# Mutations in a nanobody designed against a bacterial VOC domain-containing protein

The starting design is a 122-residue nanobody that sits across several loops and neighbouring strands of its target, a bacterial VOC domain-containing protein. All structures and binding outcomes described here are computed, and none comes from an assay.

Target sequence: MSKGVLHHLELYVSDLDRTVEFWGWLLEALGYKPFQKWEKGRSWKLDETYIVFVQTEERFLDIPYHRCRVGLNHLAFHGESRAQIDDLTVRLENRGINVLYKDQHPYAGGNMHYAVYFEDPDRIKVEVVAPKD

Starting nanobody: QVQLVESGGGLVQPGGSLRLSCAASGFNIKEFFLTWVRQAPGKGPEWIADIWVDGVTFRDDSTKGRFTISRDNAKNTLYLQMTSLKPEDTALYYCTALEDSPFSFLGAKSYRGPGTQVTVSS

Here is the predicted structure of the unmutated complex.
């Protein structure tokens, strides 16, 4: 196993129930499996990497997330193929999820970058990118 | 030419109302994060409100709901409706626009207007 591979990422979220509904669906579609579950959190794991979502306490909910402020701009995941990206895009739209950069899709990230960009319930930007040919 | 130009400031008595405008040219505001900021003499800039590309708005709780951000994409103009104005609202008010870009690292376009003065005084 390569050293320095991401072991886990932990995100605090505004409403854990909405987060679990969105991210559970998405991460399982990307091959992740449920991992940890407790009162204030959930996680999903793929191989040795896992992603954790934790309910933010009310006292820290007063400042809304903005992806251009200090902190996380977006998360990007490897997709398996252009066909998977196309199928995911249709499913995202059918679920009423905000797909970004529609006028440039699927090349919003450049001519050699086949991807879909969308938002989670907290407006965190998420990207799934196909491998290069 | 790219421009943001604010207007609608001026002298107003406490308790009064003003609507500030921020007219954009050279780009479409509907594709940008838009922000109103104010700066009082001797103080740093203070965030007032944001409007996101999809029209969702956020505002600073400290104004107690007296200020409302909005936009008109057809007129390419951002607004700030201010009510129940107080002397402490005296400041230079300006708008900013920041491009919602997949690759922010390569120069998301960022624009700022020169501002319009609001003075709240008896």
């Amino acid at each position: 196993m390569s050293k320095g591979v991401l072991h886990h990422l932990e995100l605090y979220v505004s409403d854990l129930d909405r987060t679990v509904e969105f991210w559970g669906w998405l991460l399982e579609a990307l091959g992740y499996k449920p991992f940890q579950k407790w009162e204030k959190g959930r996680s999903w794991k793929l191989d040795e990497t896992y992603i954790v979502f934790v309910q933010t306490e009310e006292r820290f909910l007063d400042i809304p997330y903005h992806r251009c402020r200090v902190g996380l701009n977006h998360l990007a995941f490897h997709g398996e193929s252009r066909a998977q990206i196309d199928d995911l895009t249709v499913r995202l739209e059918n679920r009423g999820i905000n797909v970004l950069y529609k006028d440039q899709h699927p090349y919003a990230g450049g001519n050699m970058h086949y991807a879909v960009y969308f938002e989670d319930p907290d407006r965190i930007k998420v990207e799934v990118v196909a491998p290069k040919d | 030419q790219v421009q943001l130009v604010e207007s609608g400031g001026g002298l107003v008595q406490p308790g009064g109302s003003l609507r500030l405008s921020c007219a954009a040219s050279g780009f479409n505001i509907k594709e940008f994060f838009l922000t109103w900021v104010r700066q009082a003499p001797g103080k740093g800039p203070e965030w007032i409100a944001d409007i996101w590309v999809d029209g969702v708005t956020f505002r600073d709780d400290s104004t107690k709901g007296r200020f409302t951000i909005s936009r008109d994409n057809a007129k390419n103009t951002l607004y700030l409706q201010m009510t129940s104005l107080k002397p402490e609202d005296t400041a230079l008010y300006y708008c900013t626009a920041l491009e919602d870009s997949p690759f922010s690292f390569l120069g998301a376009k960022s624009y700022r207007g020169p501002g319009t003065q609001v003075t709240v005084s008896s």

Numbering is sequential along each chain, not by an antibody scheme, and residues belong to the nanobody unless identified as the target's. In CDR1, F33 rests against target H66 and C68. In CDR2, W52 lies against target Y65, H66 and R123, F58 meets target P64, and D50 and D54 form salt bridges with target R69 and R123, respectively. In CDR3, L98 touches target C68, D100 engages target R67 and Y101, and S101 makes a backbone hydrogen bond to target K125. P102 fits against target Y101, A108, G109 and Y117, with F103 also on target G109.

(1) For the W52D variant, the predicted binding affinity declines sharply from that of the starting design. The tryptophan spreads its indole ring over target Y65, H66 and R123, whereas the aspartate candidate cannot be placed reliably on the target. A short, charged side chain probably cannot replace that broad packing surface.

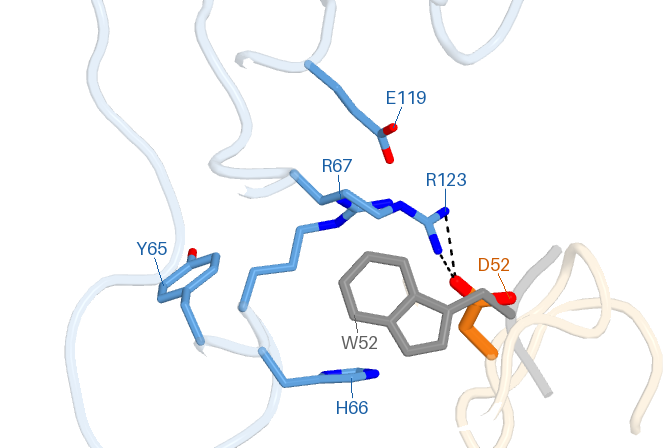
W52D, with the old side chain in gray, the new one in orange, and target residues including Y65, H66 and R123 in blue. The close-ups each come from a single predicted structure, whose polar contacts are dashed; the text counts only contacts that most of the models share.

(2) With V56Y, the modelled complex seems about as tightly bound as before. Valine at this CDR2 position only grazes target R123, and the much larger tyrosine does no more. The position appears peripheral, and the starting design remains the running best.

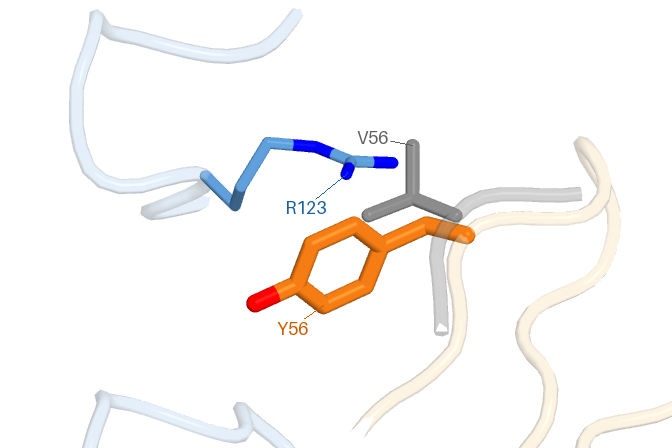
V56Y beside target R123.

(3) F103H, when placed in the running best, favorably shifts predicted binding to the target. Phenylalanine lies on target G109, while histidine packs against target Y117 and hydrogen bonds to it. Nearby, P102 gains a backbone hydrogen bond to target K125, and L106 settles onto target G109. Histidine may suit this spot because it keeps a flat ring while offering a polar partner to the tyrosine hydroxyl. F103H is carried forward.

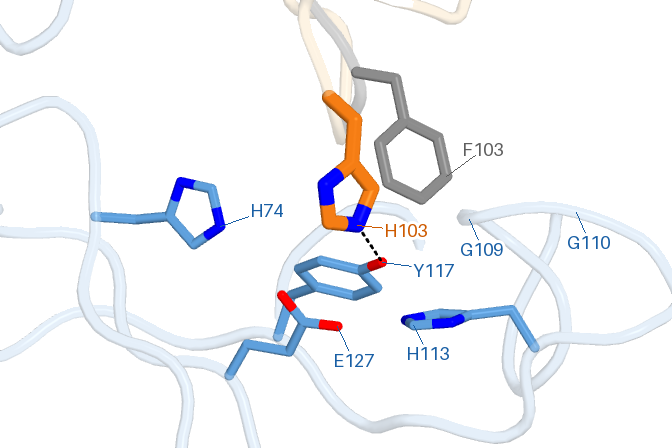
F103H among target G109, H113 and Y117.

(4) For the F33N variant, the computed affinity falls steeply. In the running best, the phenyl ring covers target H66, R67 and C68, and with asparagine no dependable binding arrangement emerges. The small polar amide likely leaves this stretch of loop without enough surface to rest on.

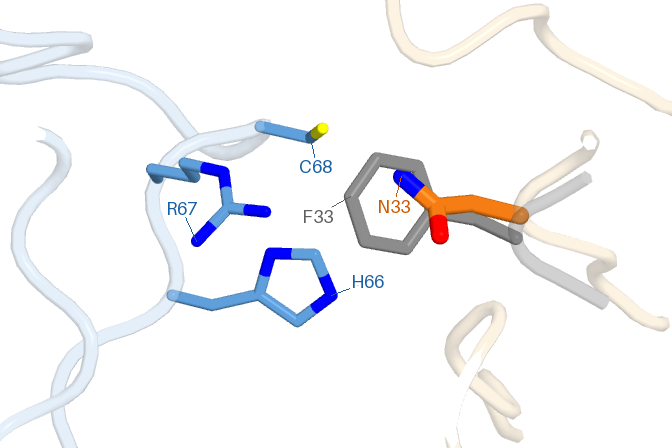
F33N with target H66, R67 and C68.

(5) With W52D and A108P together, the predicted complex seems far more loosely bound. A108 in CDR3 has no consistent contact with the target beforehand, and the placement of the double mutant is uncertain. Since W52D alone is very unfavorable in candidate 1, losing the tryptophan could account for the result. The proline's own effect cannot be separated out.

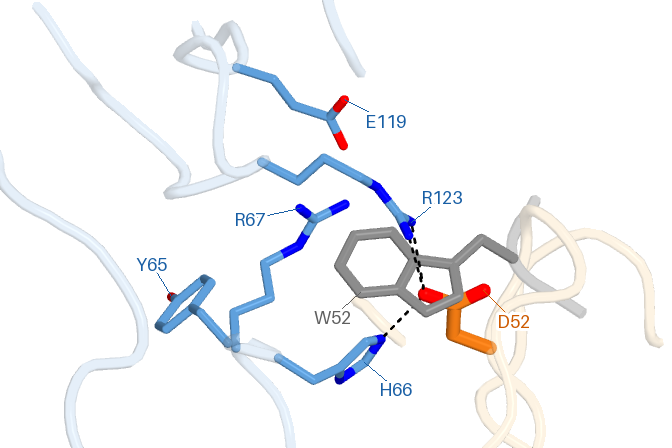
W52D near target Y65, H66 and R123.

(6) L106W, introduced into the running best, unfavorably shifts modelled binding. Leucine at this CDR3 position touches target G109. Tryptophan keeps that contact and adds a hydrogen bond to the same glycine's backbone, so the contacts do not explain the decline. Leucine is retained.

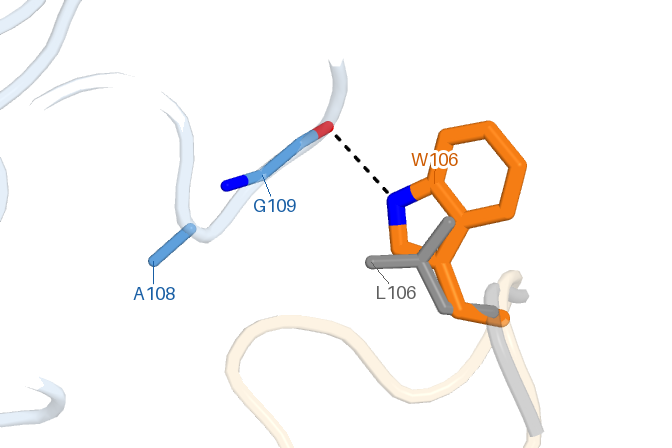
L106W next to target A108 and G109.

(7) For the D100I variant, the expected affinity drops greatly. Aspartate forms a salt bridge with target R67, and it both hydrogen bonds to and packs against target Y101. Isoleucine can supply neither polar interaction, which plausibly explains why this candidate has no well-defined position on the target.

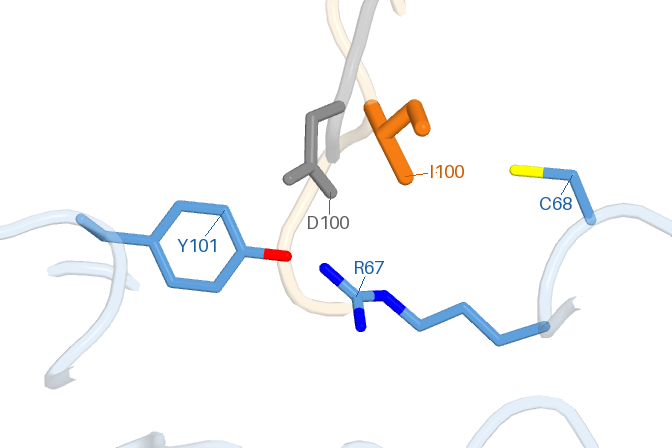
D100I with target R67, C68 and Y101.

(8) With F58Y, the modelled complex seems more tightly bound. The ring stays against target P64, and the tyrosine adds a hydrogen bond to target R123, the arginine already engaged by W52 and D54. The gain probably comes from the hydroxyl reaching a polar partner at no cost to packing. F58Y joins F103H in the running best.

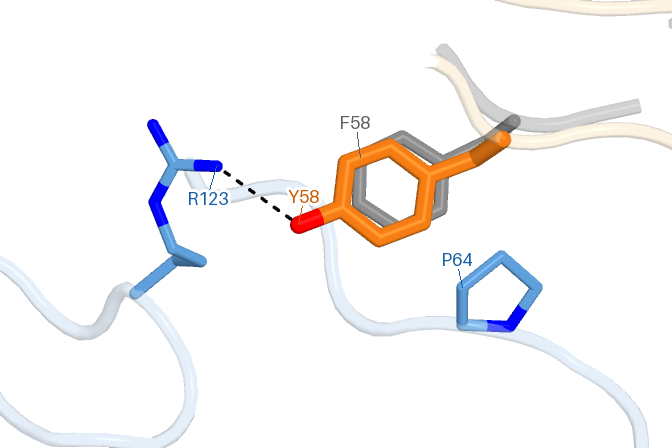
F58Y with target P64 and R123.

(9) D100N and L106I, when placed together in the running best, shift predicted binding very unfavorably. Asparagine keeps the contacts with target Y101, but the salt bridge to target R67 becomes a hydrogen bond from a neutral amide. Isoleucine touches target G109 as leucine does. The lost charge is the likelier cause and would fit candidate 7, although neither mutation is tested alone.

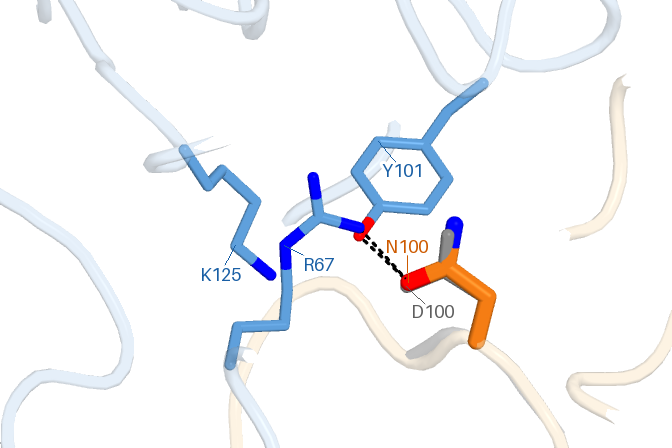
D100N alongside target R67, Y101 and K125.

(10) For the W52D variant of the current running best, the computed affinity again declines sharply. This time the aspartate is modelled in a salt bridge with target R123, replacing the tryptophan's packing. Y58 loses its hydrogen bond to that arginine, and framework residue W47 loses a contact with target P64. E31 also comes near the like-charged target D103. New contacts from D54 to target N98 and from V56 to target R123 apparently do little to compensate, which suggests that a charge pair is no substitute for the indole here.

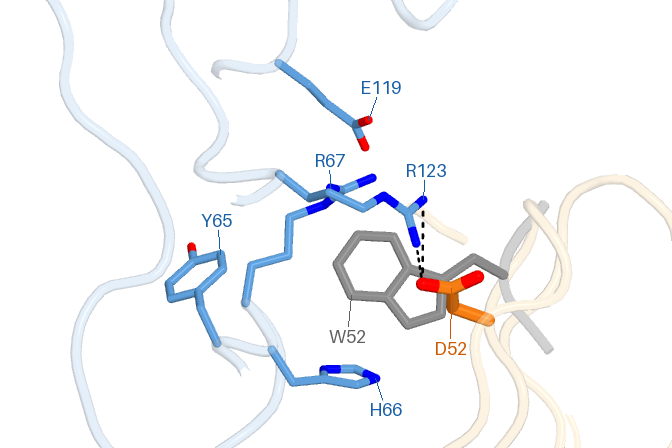
W52D amid target Y65, H66, E119 and R123.

(11) With D50L, the predicted complex seems more loosely bound. Leucine packs against target H66 but gives up the salt bridge with target R69. W47 also slips off target P64, and W52 off target Y65. D54 moves away from the like-charged target E119, but any relief seems outweighed by the lost salt bridge and neighbouring packing.

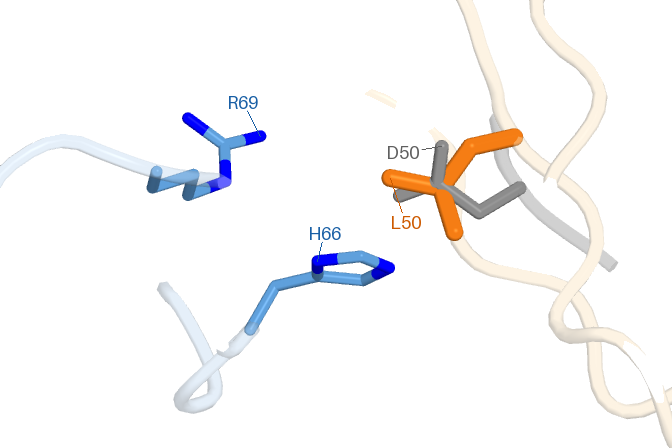
D50L with target H66 and R69.

(12) D54E, made in the running best, shifts computed binding strongly for the worse. Glutamate preserves the salt bridge with target R123, remains near target E119 and adds a hydrogen bond to target N98. Elsewhere, D50 gains contact with target H66, but Y58 loses its hydrogen bond to target R123, S101 loses a backbone hydrogen bond to target Y101, and D61 approaches the like-charged target D62. The extra methylene may unsettle the surrounding interface even though the charge is unchanged.

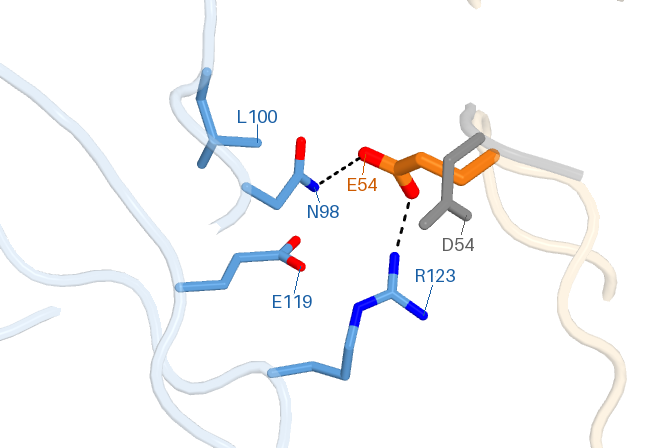
D54E among target N98, E119 and R123.

(13) For the D54N variant, the predicted affinity is much lower. Asparagine is close to aspartate in size and removes the like-charge pairing with target E119. However, it holds target R123 by a hydrogen bond in place of the salt bridge, and Y58 again loses its bond to that arginine. Together with candidate 12, this suggests that position 54 needs both the charge and the short reach of aspartate.

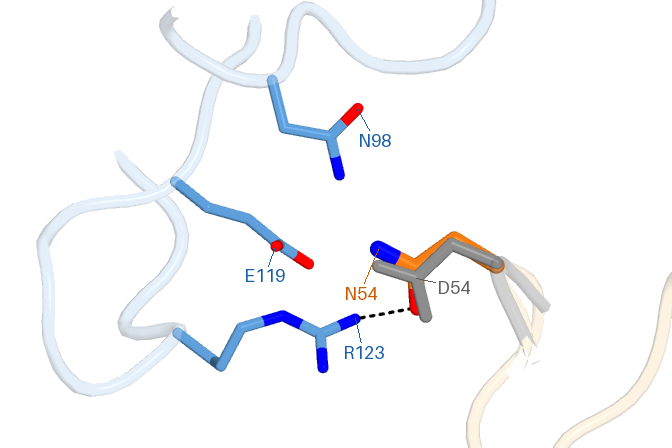
D54N near target N98, E119 and R123.

(14) With S101E, the modelled complex seems about as tightly bound as the running best. The hydrogen bonds to target Y101 and K125 are backbone interactions and persist with glutamate, which may be why the side chain matters little in this exchange. D50 gains packing against target H66 without evident benefit. The mutation is not kept.

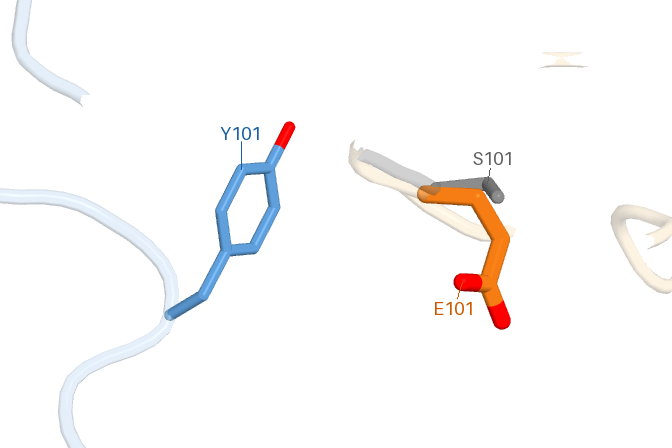
S101E beside target Y101.

(15) L98I and S101V, when placed in the running best, favorably shift predicted binding. Isoleucine keeps the contact with target C68, and valine keeps the backbone hydrogen bonds to target Y101 and K125. L106 leaves target G109, while D50 gains the contact with target H66 also seen in candidates 12 and 14, so the contacts offer no clear explanation. Both new side chains are β-branched and might steady CDR3, but neither can be credited alone. Both are carried forward.

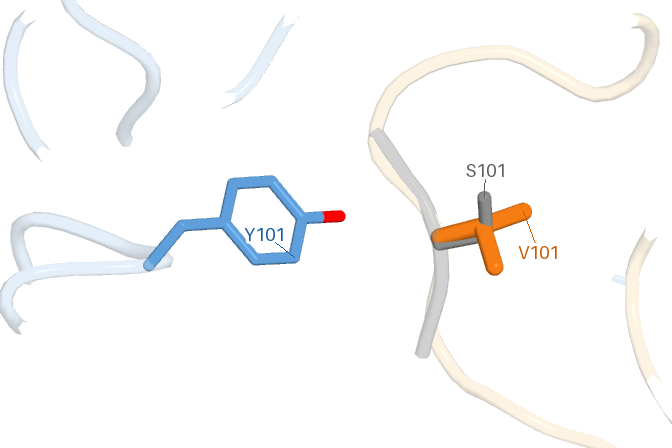
S101V beside target Y101.

(16) For the variant carrying F33R and P102R, the expected affinity declines steeply. Beforehand, F33 covers target H66, R67 and C68, and P102 nestles against target Y101, A108 and Y117. Afterwards, no trustworthy complex is obtained. Long, positive side chains probably fit poorly at these packed sites near target R67 and K125, though the share of each mutation is unknown.

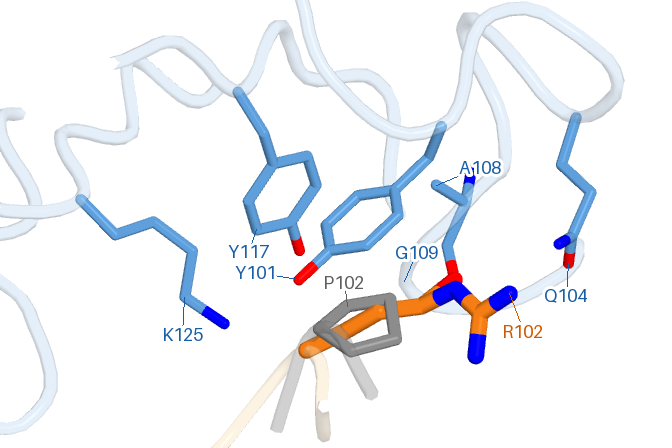
P102R among target Y101, A108, Y117 and K125.

(17) With W52R and I98P, the computed complex seems far more loosely bound. The mutations remove the indole lying on target Y65, H66 and R123 and the isoleucine on target C68, and the resulting geometry is too uncertain to read. Arginine could be repelled by target R123, and proline could distort the base of CDR3. Either or both may be responsible.

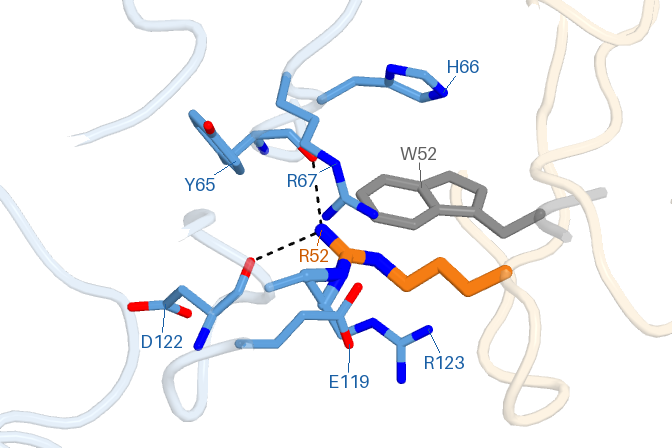
W52R with target Y65, H66, R67 and R123.

(18) D100Y, when placed in the running best, shifts predicted binding very unfavorably. The carboxylate that pairs with target R67 and bonds to target Y101 gives way to a bulky neutral ring, and the nanobody finds no convincing fit. Every replacement tried at position 100 removes the negative charge, and each of those candidates fares much worse, pointing to the salt bridge as the likely requirement.

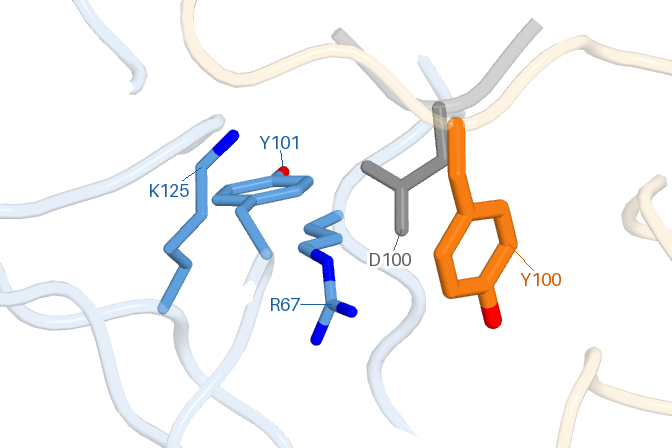
D100Y near target R67, Y101 and K125.

The best design overall is candidate 15, which carries F58Y, L98I, S101V and F103H. It is predicted to bind far better than the starting design, and its interface is modelled with confidence.

Final nanobody: QVQLVESGGGLVQPGGSLRLSCAASGFNIKEFFLTWVRQAPGKGPEWIADIWVDGVTYRDDSTKGRFTISRDNAKNTLYLQMTSLKPEDTALYYCTAIEDVPHSFLGAKSYRGPGTQVTVSS

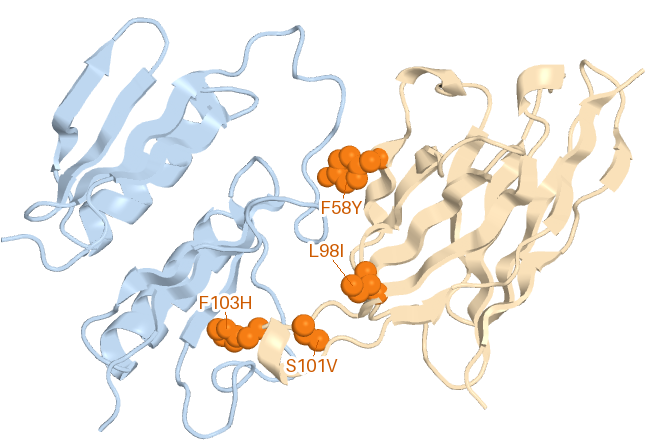
The whole final complex, with the target in pale blue, the nanobody in pale orange and the side chains that differ from the start as orange spheres.

Against this target, the predictions favor aromatic packing combined with well-placed negative charges. F33 and W52 cover the target loop from Y65 to C68, while W47 and Y58 rest on target P64. Aspartates at positions 50, 54 and 100 pair with target R69, R123 and R67, respectively, and at position 54 side-chain length appears to matter as well as charge.

Around this core, the predictions favor rings that also hydrogen bond: tyrosine at 58 for target R123 and histidine at 103 for target Y117. The backbone at positions 101 and 102 engages target K125, with the compact proline tucked against target Y101, A108 and Y117. Isoleucine at 98 and valine at 101 are favored as a pair, while tyrosine at 56 and glutamate at 101 make little difference.

The changes to avoid, by these predictions, are polar or charged replacements for the aromatics at 33 and 52, neutral replacements for the interface aspartates, glutamate at 54 and tryptophan at 106. Proline at 98 and arginine at 102 are suspect, although each appears only alongside another mutation.